# Mutating a nanobody against a bacterial N-acetyltransferase

The target is a bacterial [ribosomal protein bS18]-alanine N-acetyltransferase, and the binder is a 122-residue nanobody.

Target sequence: MSLEESLLFREATVADLKSIMNVENAAFTVPWTEAAFRNEFIINQYAYYLLAVHEEQVVGYAGVWLVLDEGHITNIAIHPDYQGNHYGEALLREMIRVAKERGIVRMTLEVRVSNDVAQGLYKKLGFQDGAIRKNYYPDTKEDALVMWVDL

Starting nanobody: QVQLQESGGGLVQAGGSLRLSCAASGNISDIYKMGWYRQAPGKEREFVASIILGVATLYADSVKGRFTISRDNAKNTVYLQMNSLKPEDTAVYYCAVTKMGSGPRGTPHVYWGQGTQVTVSS

Folding the sequences together gives this model.
């Protein structure tokens, strides 16, 4: 059984905050706060979060805002100890599948113009280059590439 | 606050054409998407067409080849040209505008027009 075949997916709820924070803190040097994620689960009516689970351990998450007919991906993160196993691709494919079931016809995202790895993954999944949002990332003032895909 | 003014609905014979307009005013900076949705009696509101940030137009399969969305950026107005109309196109048509918040994870906000009736008689 490949690692990819043993990966399971489920919707996240506020009960999963600790697991999400474990992934977030491990994956990012400037992680989103627990309070920010709590606001996503409790207040943001558009938010939908998906967990990737390997052997009962949360190894990744993906977030999306489902707004009318469109999904806007907020983040995809895989715990560093599990990277290189195609889990990011698997999680994104599952997010797209779930979005389709919910009537979503287009997905969009922002990605750093310097992040060739993430852009490559999104292009593999059919995302196309779109607009540039100047000075989008407050830490570096780096531009964002907006990418999109029709479903 | 964004205000949307719709116009162009009405009664038309099958095979005919109508052109809907939706003018956006108020705080119209940072509009991300403008689009059209429709709702027939007893059915859920459904997507018709949209245009985002100069990237692409998108159409529901049921209207491809018959409807065309376009935008006049100087007037902040979106149009829906509806050709070869069928009785199943009968619905209230709603204009919608989505603004995204500034920077990463800025929360979206959706503004709706009042709707305009389109009736296609057989």
């Amino acid at each position: 059984m490949s690692l990819e075949e043993s990966l399971l997916f489920r919707e996240a709820t506020v009960a999963d905050l600790k697991s999400i924070m474990n992934v977030e803190n491990a994956a990012f040097t400037v992680p989103w706060t627990e309070a920010a994620f709590r606001n996503e689960f409790i207040i943001n009516q558009y938010a939908y979060y998906l967990l990737a689970v390997h052997e009962e351990q949360v190894v990744g998450y993906a977030g999306v805002w489902l707004v009318l007919d469109e999904g806007h991906i907020t983040n995809i993160a895989i715990h560093p100890d599990y990277q290189g196993n195609h889990y990011g691709e698997a999680l994104l494919r599952e997010m797209i599948r779930v979005a389709k079931e919910r009537g979503i016809v287009r997905m969009t995202l922002e990605v750093r113009v310097s992040n060739d790895v993430a852009q490559g993954l999104y292009k593999k999944l059919g995302f196309q280059d779109g607009a540039i949002r100047k000075n989008y990332y407050p830490d570096t003032k780096e531009d964002a590439l907006v990418m999109w895909v029709d479903l | 606050q964004v205000q949307l003014q719709e116009s162009g609905g009405g009664l038309v014979q099958a095979g005919g054409s109508l052109r809907l307009s939706c003018a956006a005013s108020g705080n119209i900076s940072d509009i991300y998407k403008m689009g059209w949705y429709r709702q027939a009696p007893g059915k859920e509101r459904e997507f018709v067409a949209s245009i985002i940030l100069g990237v692409a137009t998108l159409y529901a399969d049921s209207v491809k080849g018959r409807f065309t969305i376009s935008r006049d950026n100087a007037k902040n107005t979106v149009y829906l040209q509806m050709n070869s109309l069928k009785p199943e196109d009968t619905a209230v048509y709603y204009c919608a505008v989505t603004k995204m918040g500034s920077g990463p994870r800025g929360t979206p906000h959706v503004y709706w027009g009042q709707g305009t009736q389109v009736t296609v008689s057989s």

The site spans target strands carrying Trp65, Glu70, His72, Arg106 and Trp148, and loops carrying Tyr46, Asp69 and Tyr136 to Pro138. Numbering is sequential along each chain, not by an antibody scheme.

All structures and binding effects here are model predictions, not experimental findings. Each mutant changes one nanobody residue in the parent, the best design so far.

## Pro104Trp

Q: How would Pro104Trp, in CDR3, change the interaction with the target?

A: It likely wouldn't change predicted binding, so the parent stays. Tryptophan lies against the target's Tyr136, Tyr137 and Pro138, as proline does, suggesting that either ring suits this loop. New hydrogen bonds elsewhere bring no clear benefit.

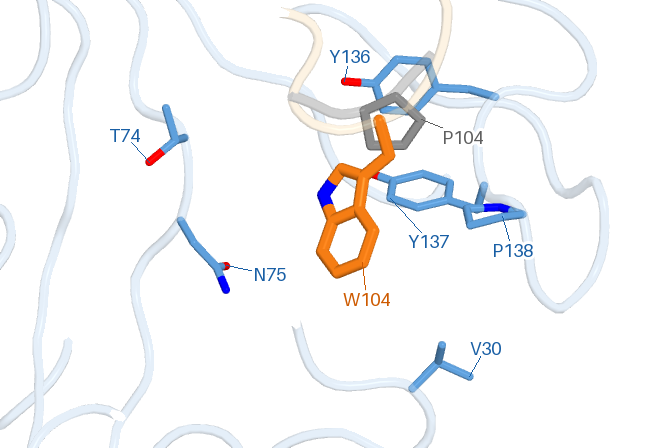
Pro104Trp by target Tyr136, Tyr137 and Pro138, with the old side chain gray, the new one orange and target residues blue. Throughout, dashed lines are the polar contacts of just the one model drawn; the text counts only contacts that most of the models share.

## Lys33Ile

Q: Does Lys33Ile, in CDR1, leave binding intact?

A: Probably not: the prediction leans weaker, and lysine stays. Lys33 forms salt bridges with the target's Asp69 and Glu70, which uncharged isoleucine cannot do. The mutant has no reliable modelled pose, so its contacts are unknown.

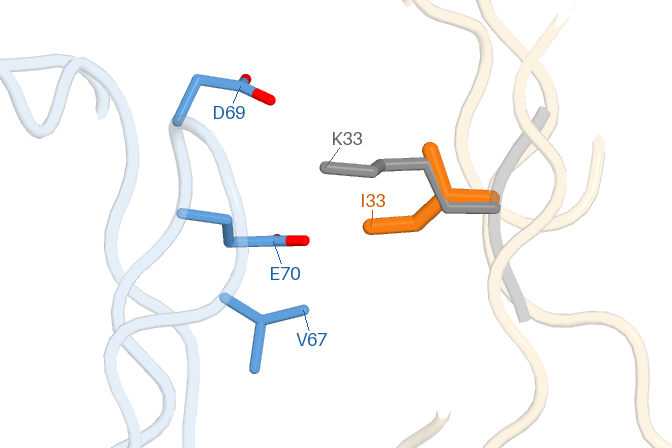
Lys33Ile, laid onto the parent's pose, by target Val67, Asp69 and Glu70.

## Tyr32Ile

Q: How does the CDR1 mutant Tyr32Ile bind compared with the parent?

A: It is predicted to bind more weakly and is dropped. Tyr32 hydrogen-bonds to the target's Thr108, and isoleucine lacks both its hydroxyl and its reach. That may explain the loss, though the mutant cannot be placed with confidence.

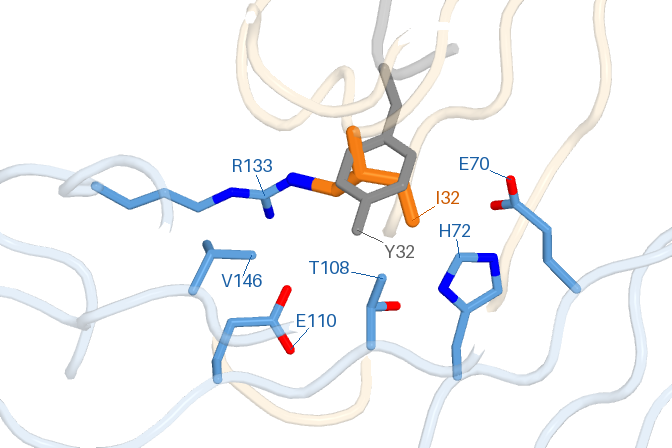
Tyr32Ile by target Glu70, His72 and Thr108.

## Met100His

Q: What would Met100His, in CDR3, do to the interaction?

A: It would strengthen it in the model, and this mutant becomes the parent. Like methionine, histidine rests against the target's Trp65 and His72, where a flat ring may fit better than a flexible chain. Nanobody Tyr32 also gains packing and a hydrogen bond with His72, and nanobody Gly54 makes a backbone-to-backbone hydrogen bond with target Ala131.

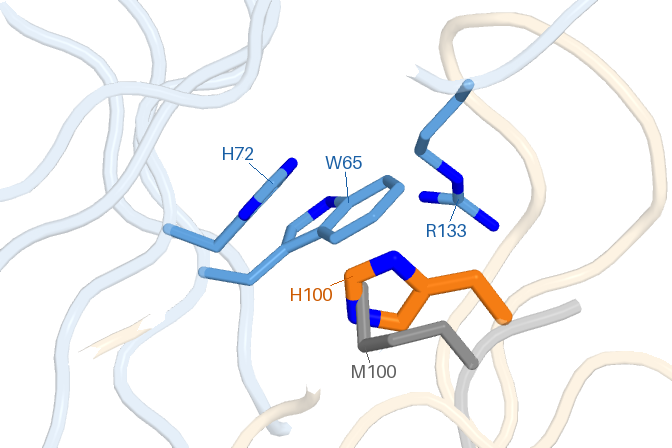
Met100His by target Trp65, His72 and Arg133.

## Pro104Thr

Q: Does binding hold up with Pro104Thr in CDR3?

A: No, predicted binding is impaired, so proline stays. Threonine keeps contact with the target's Tyr136 but loses Tyr137 and Pro138. A small polar side chain apparently covers this loop less well than a ring.

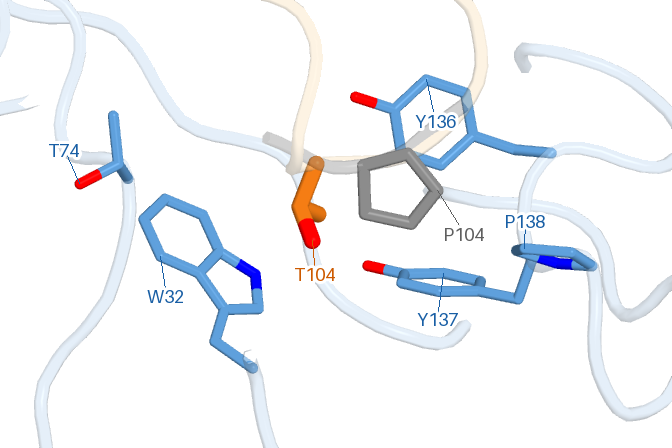
Pro104Thr by target Tyr136, Tyr137 and Pro138.

## Ala56Gly

Q: How does Ala56Gly, in CDR2, compare with the parent?

A: It is predicted to bind far more tightly and becomes the parent. Alanine touches the target's Trp148 and hydrogen-bonds through its backbone to Arg106, whereas glycine only grazes Arg106, so local contacts don't explain the gain. Losing the methyl group may let the nanobody settle differently: its Lys33 gains a salt bridge to target Asp69 and a hydrogen bond to the backbone of target Val67.

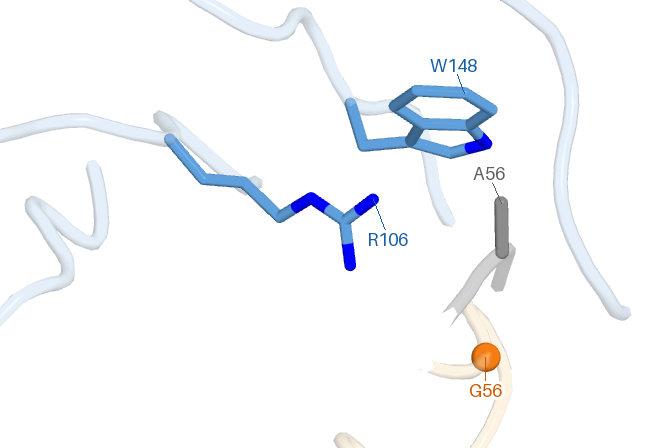
Ala56Gly by target Arg106 and Trp148.

## Leu58Val

Q: How would Leu58Val, in CDR2, affect the interaction?

A: It is expected to strengthen it, and valine is carried forward. Both residues sit against the target's Val105 and Arg106, so the contacts offer no explanation. Valine's shorter, branched side chain favors an extended backbone, which might steady this stretch.

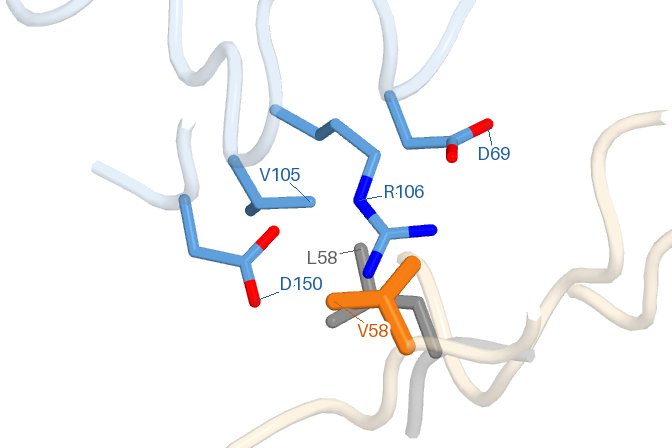
Leu58Val by target Val105 and Arg106.

## Thr107Trp

Q: Does Thr107Trp, in CDR3, preserve binding?

A: No, predicted binding falls sharply, and threonine stays. Threonine touches the target's Asn44, while tryptophan also reaches Ile43, Tyr46 and Trp65. However, nanobody Tyr32 loses its hydrogen bonds to target His72 and Thr108. The bulky ring may gain its contacts by shifting the rest of the interface.

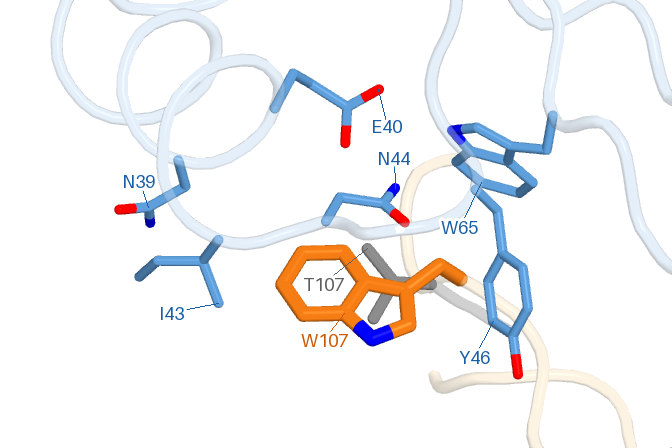
Thr107Trp by target Ile43, Asn44, Tyr46 and Trp65.

## Val110Ala

Q: How does the CDR3 mutant Val110Ala bind relative to the parent?

A: It is predicted to bind far more weakly and is set aside. Val110 packs against the target's Tyr46, and alanine offers less hydrophobic surface for that ring. This is a plausible cause, but the mutant's pose is too uncertain to confirm it.

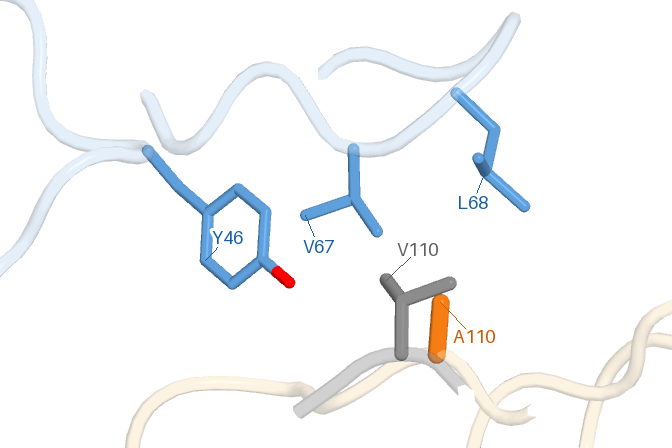
Val110Ala by target Tyr46, Val67 and Leu68.

## Val58Pro

Q: How would Val58Pro, in CDR2, alter the interaction?

A: It would greatly weaken it in the model, so valine stays. Proline still touches the target's Arg106 but loses Val105. Backbone hydrogen bonds also disappear, from nanobody Gly56 and Thr57 to Arg106 and from nanobody Leu53 to target Arg133. Proline's constrained backbone probably distorts CDR2.

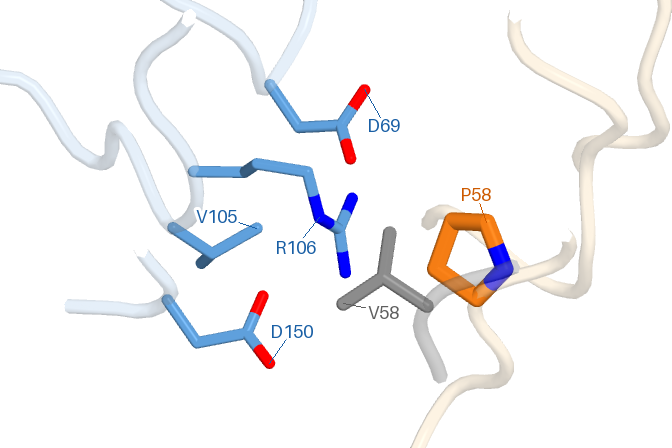
Val58Pro by target Val105 and Arg106.

## Gly56Lys

Q: Does Gly56Lys, in CDR2, leave binding intact?

A: No, it severely impairs predicted binding, and glycine stays. In the current parent, Gly56 makes a backbone hydrogen bond to the target's Arg106. Lysine loses it, and although it touches target Trp148 and forms a salt bridge with Asp150, it brings positive charge close to Arg106. Nanobody Tyr32, Lys33 and Ser50 lose hydrogen bonds too, suggesting that bulk as well as repulsion disturbs the fit.

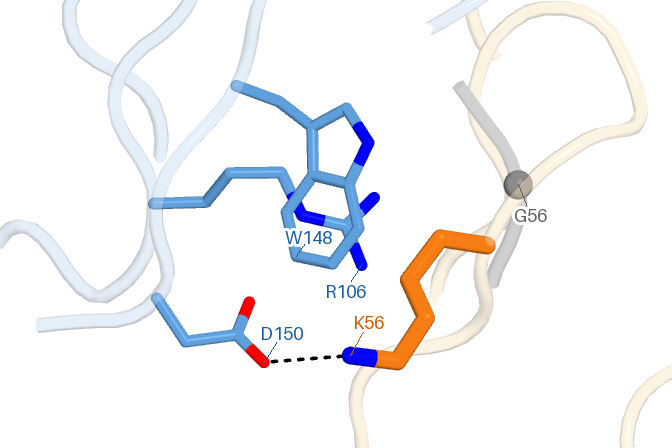
Gly56Lys by target Arg106, Trp148 and Asp150.

## Lys33Arg

Q: How does Lys33Arg, in CDR1, compare with the parent?

A: Its computed binding is much weaker, so lysine stays. Arginine keeps the bonds to the target's Asp69 and Val67 backbone and packs against Val67 and Leu68, but loses the Glu70 salt bridge. Positive charge alone seems insufficient: lysine's compact tip may be what lets it engage both acids.

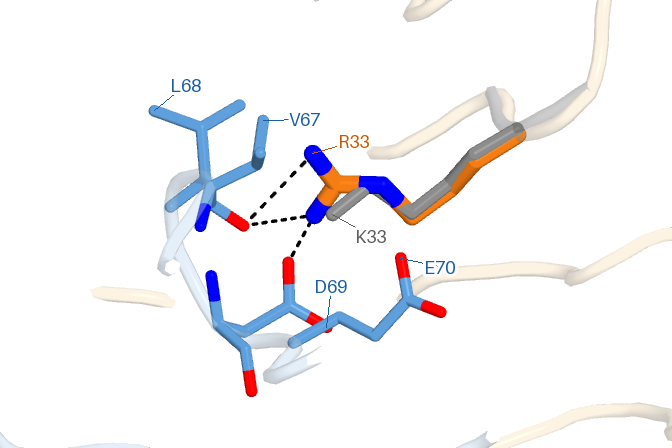
Lys33Arg by target Val67, Leu68, Asp69 and Glu70.

## Tyr32Met

Q: What would Tyr32Met, in CDR1, do to the interaction?

A: It is predicted to weaken it, and tyrosine stays. In this parent, Tyr32 hydrogen-bonds to the target's Glu70, His72 and Thr108, while methionine merely brushes Glu110 and Arg133. As with isoleucine, a nonpolar side chain seems a poor match for this polar patch.

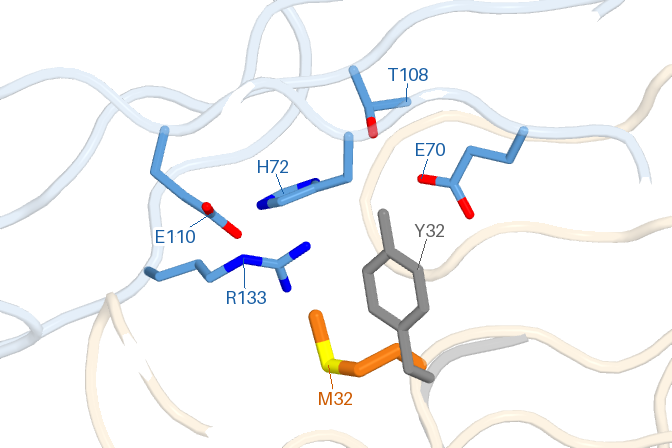
Tyr32Met by target Glu70, His72, Thr108, Glu110 and Arg133.

## Gly56Tyr

Q: Does binding hold up with Gly56Tyr in CDR2?

A: No, the model shows a large loss, and glycine stays. Tyrosine keeps the backbone bond to the target's Arg106, packs against Gly130, Ala131 and Trp148, and hydrogen-bonds to Ala131. Yet nanobody Leu53 and Gly54 lose their backbone bonds to target Arg133 and Ala131. Alanine, lysine and tyrosine all trail glycine, suggesting that CDR2 sits best with no side chain here.

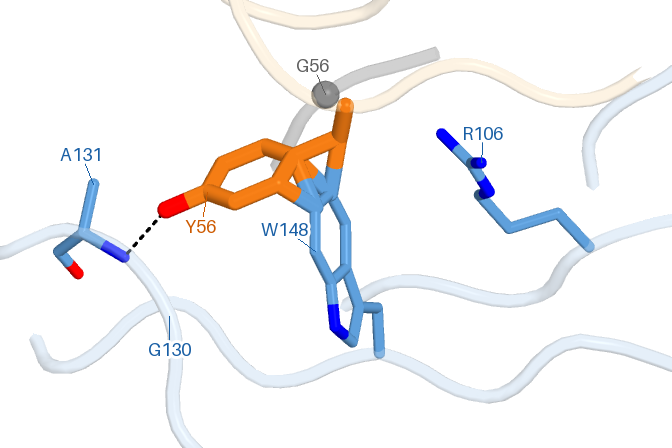
Gly56Tyr by target Arg106, Gly130, Ala131 and Trp148.

## Pro104Leu

Q: How does the CDR3 mutant Pro104Leu bind compared with the parent?

A: It is expected to bind more weakly, so proline stays. Like threonine, leucine keeps the target's Tyr136 but loses Tyr137 and Pro138. Ring shape therefore seems to matter more than hydrophobicity alone.

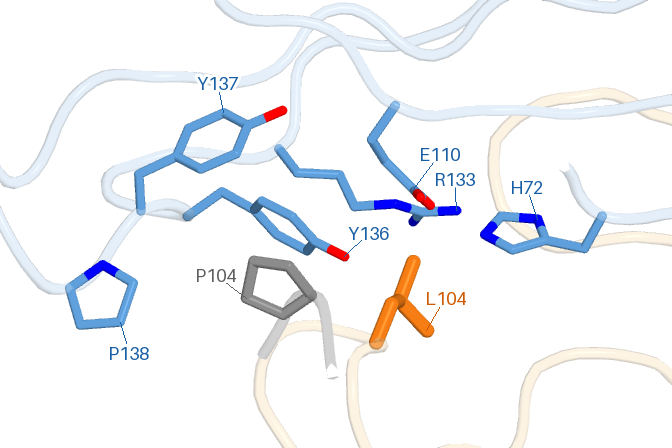
Pro104Leu by target Tyr136, Tyr137 and Pro138.

## The resulting design

The best design combines Met100His, Ala56Gly and Leu58Val. It has a confidently modelled interface and is predicted to bind far better than the starting nanobody.

Final nanobody: QVQLQESGGGLVQAGGSLRLSCAASGNISDIYKMGWYRQAPGKEREFVASIILGVGTVYADSVKGRFTISRDNAKNTVYLQMNSLKPEDTAVYYCAVTKHGSGPRGTPHVYWGQGTQVTVSS

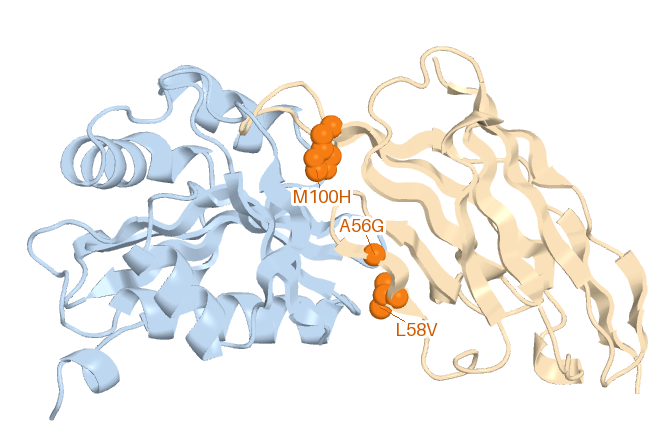
The whole final complex, with the target pale blue, the nanobody pale orange and side chains that differ from the start as orange spheres.

## What this target wants from a binder

In CDR1, the predictions favor tyrosine at 32 for the polar patch of target Glu70, His72 and Thr108, and lysine at 33 for target Asp69 and Glu70. In CDR2, they favor glycine at 56 and valine at 58, with the backbone bonding to target Arg106, Ala131 and Arg133.

In CDR3, they favor histidine at 100 against target Trp65 and His72, a ring at 104 spanning target Tyr136 to Pro138, and valine at 110 against target Tyr46. Nanobody framework residues Tyr37, Phe47 and Trp112 contact target Leu68 or Asp69, but their importance is untested.

The predictions argue against nonpolar replacements at 32, arginine and probably isoleucine at 33, side chains at 56, proline at 58, threonine or leucine at 104, tryptophan at 107 and alanine at 110. Extra local contacts tend not to pay when existing hydrogen bonds or salt bridges are lost.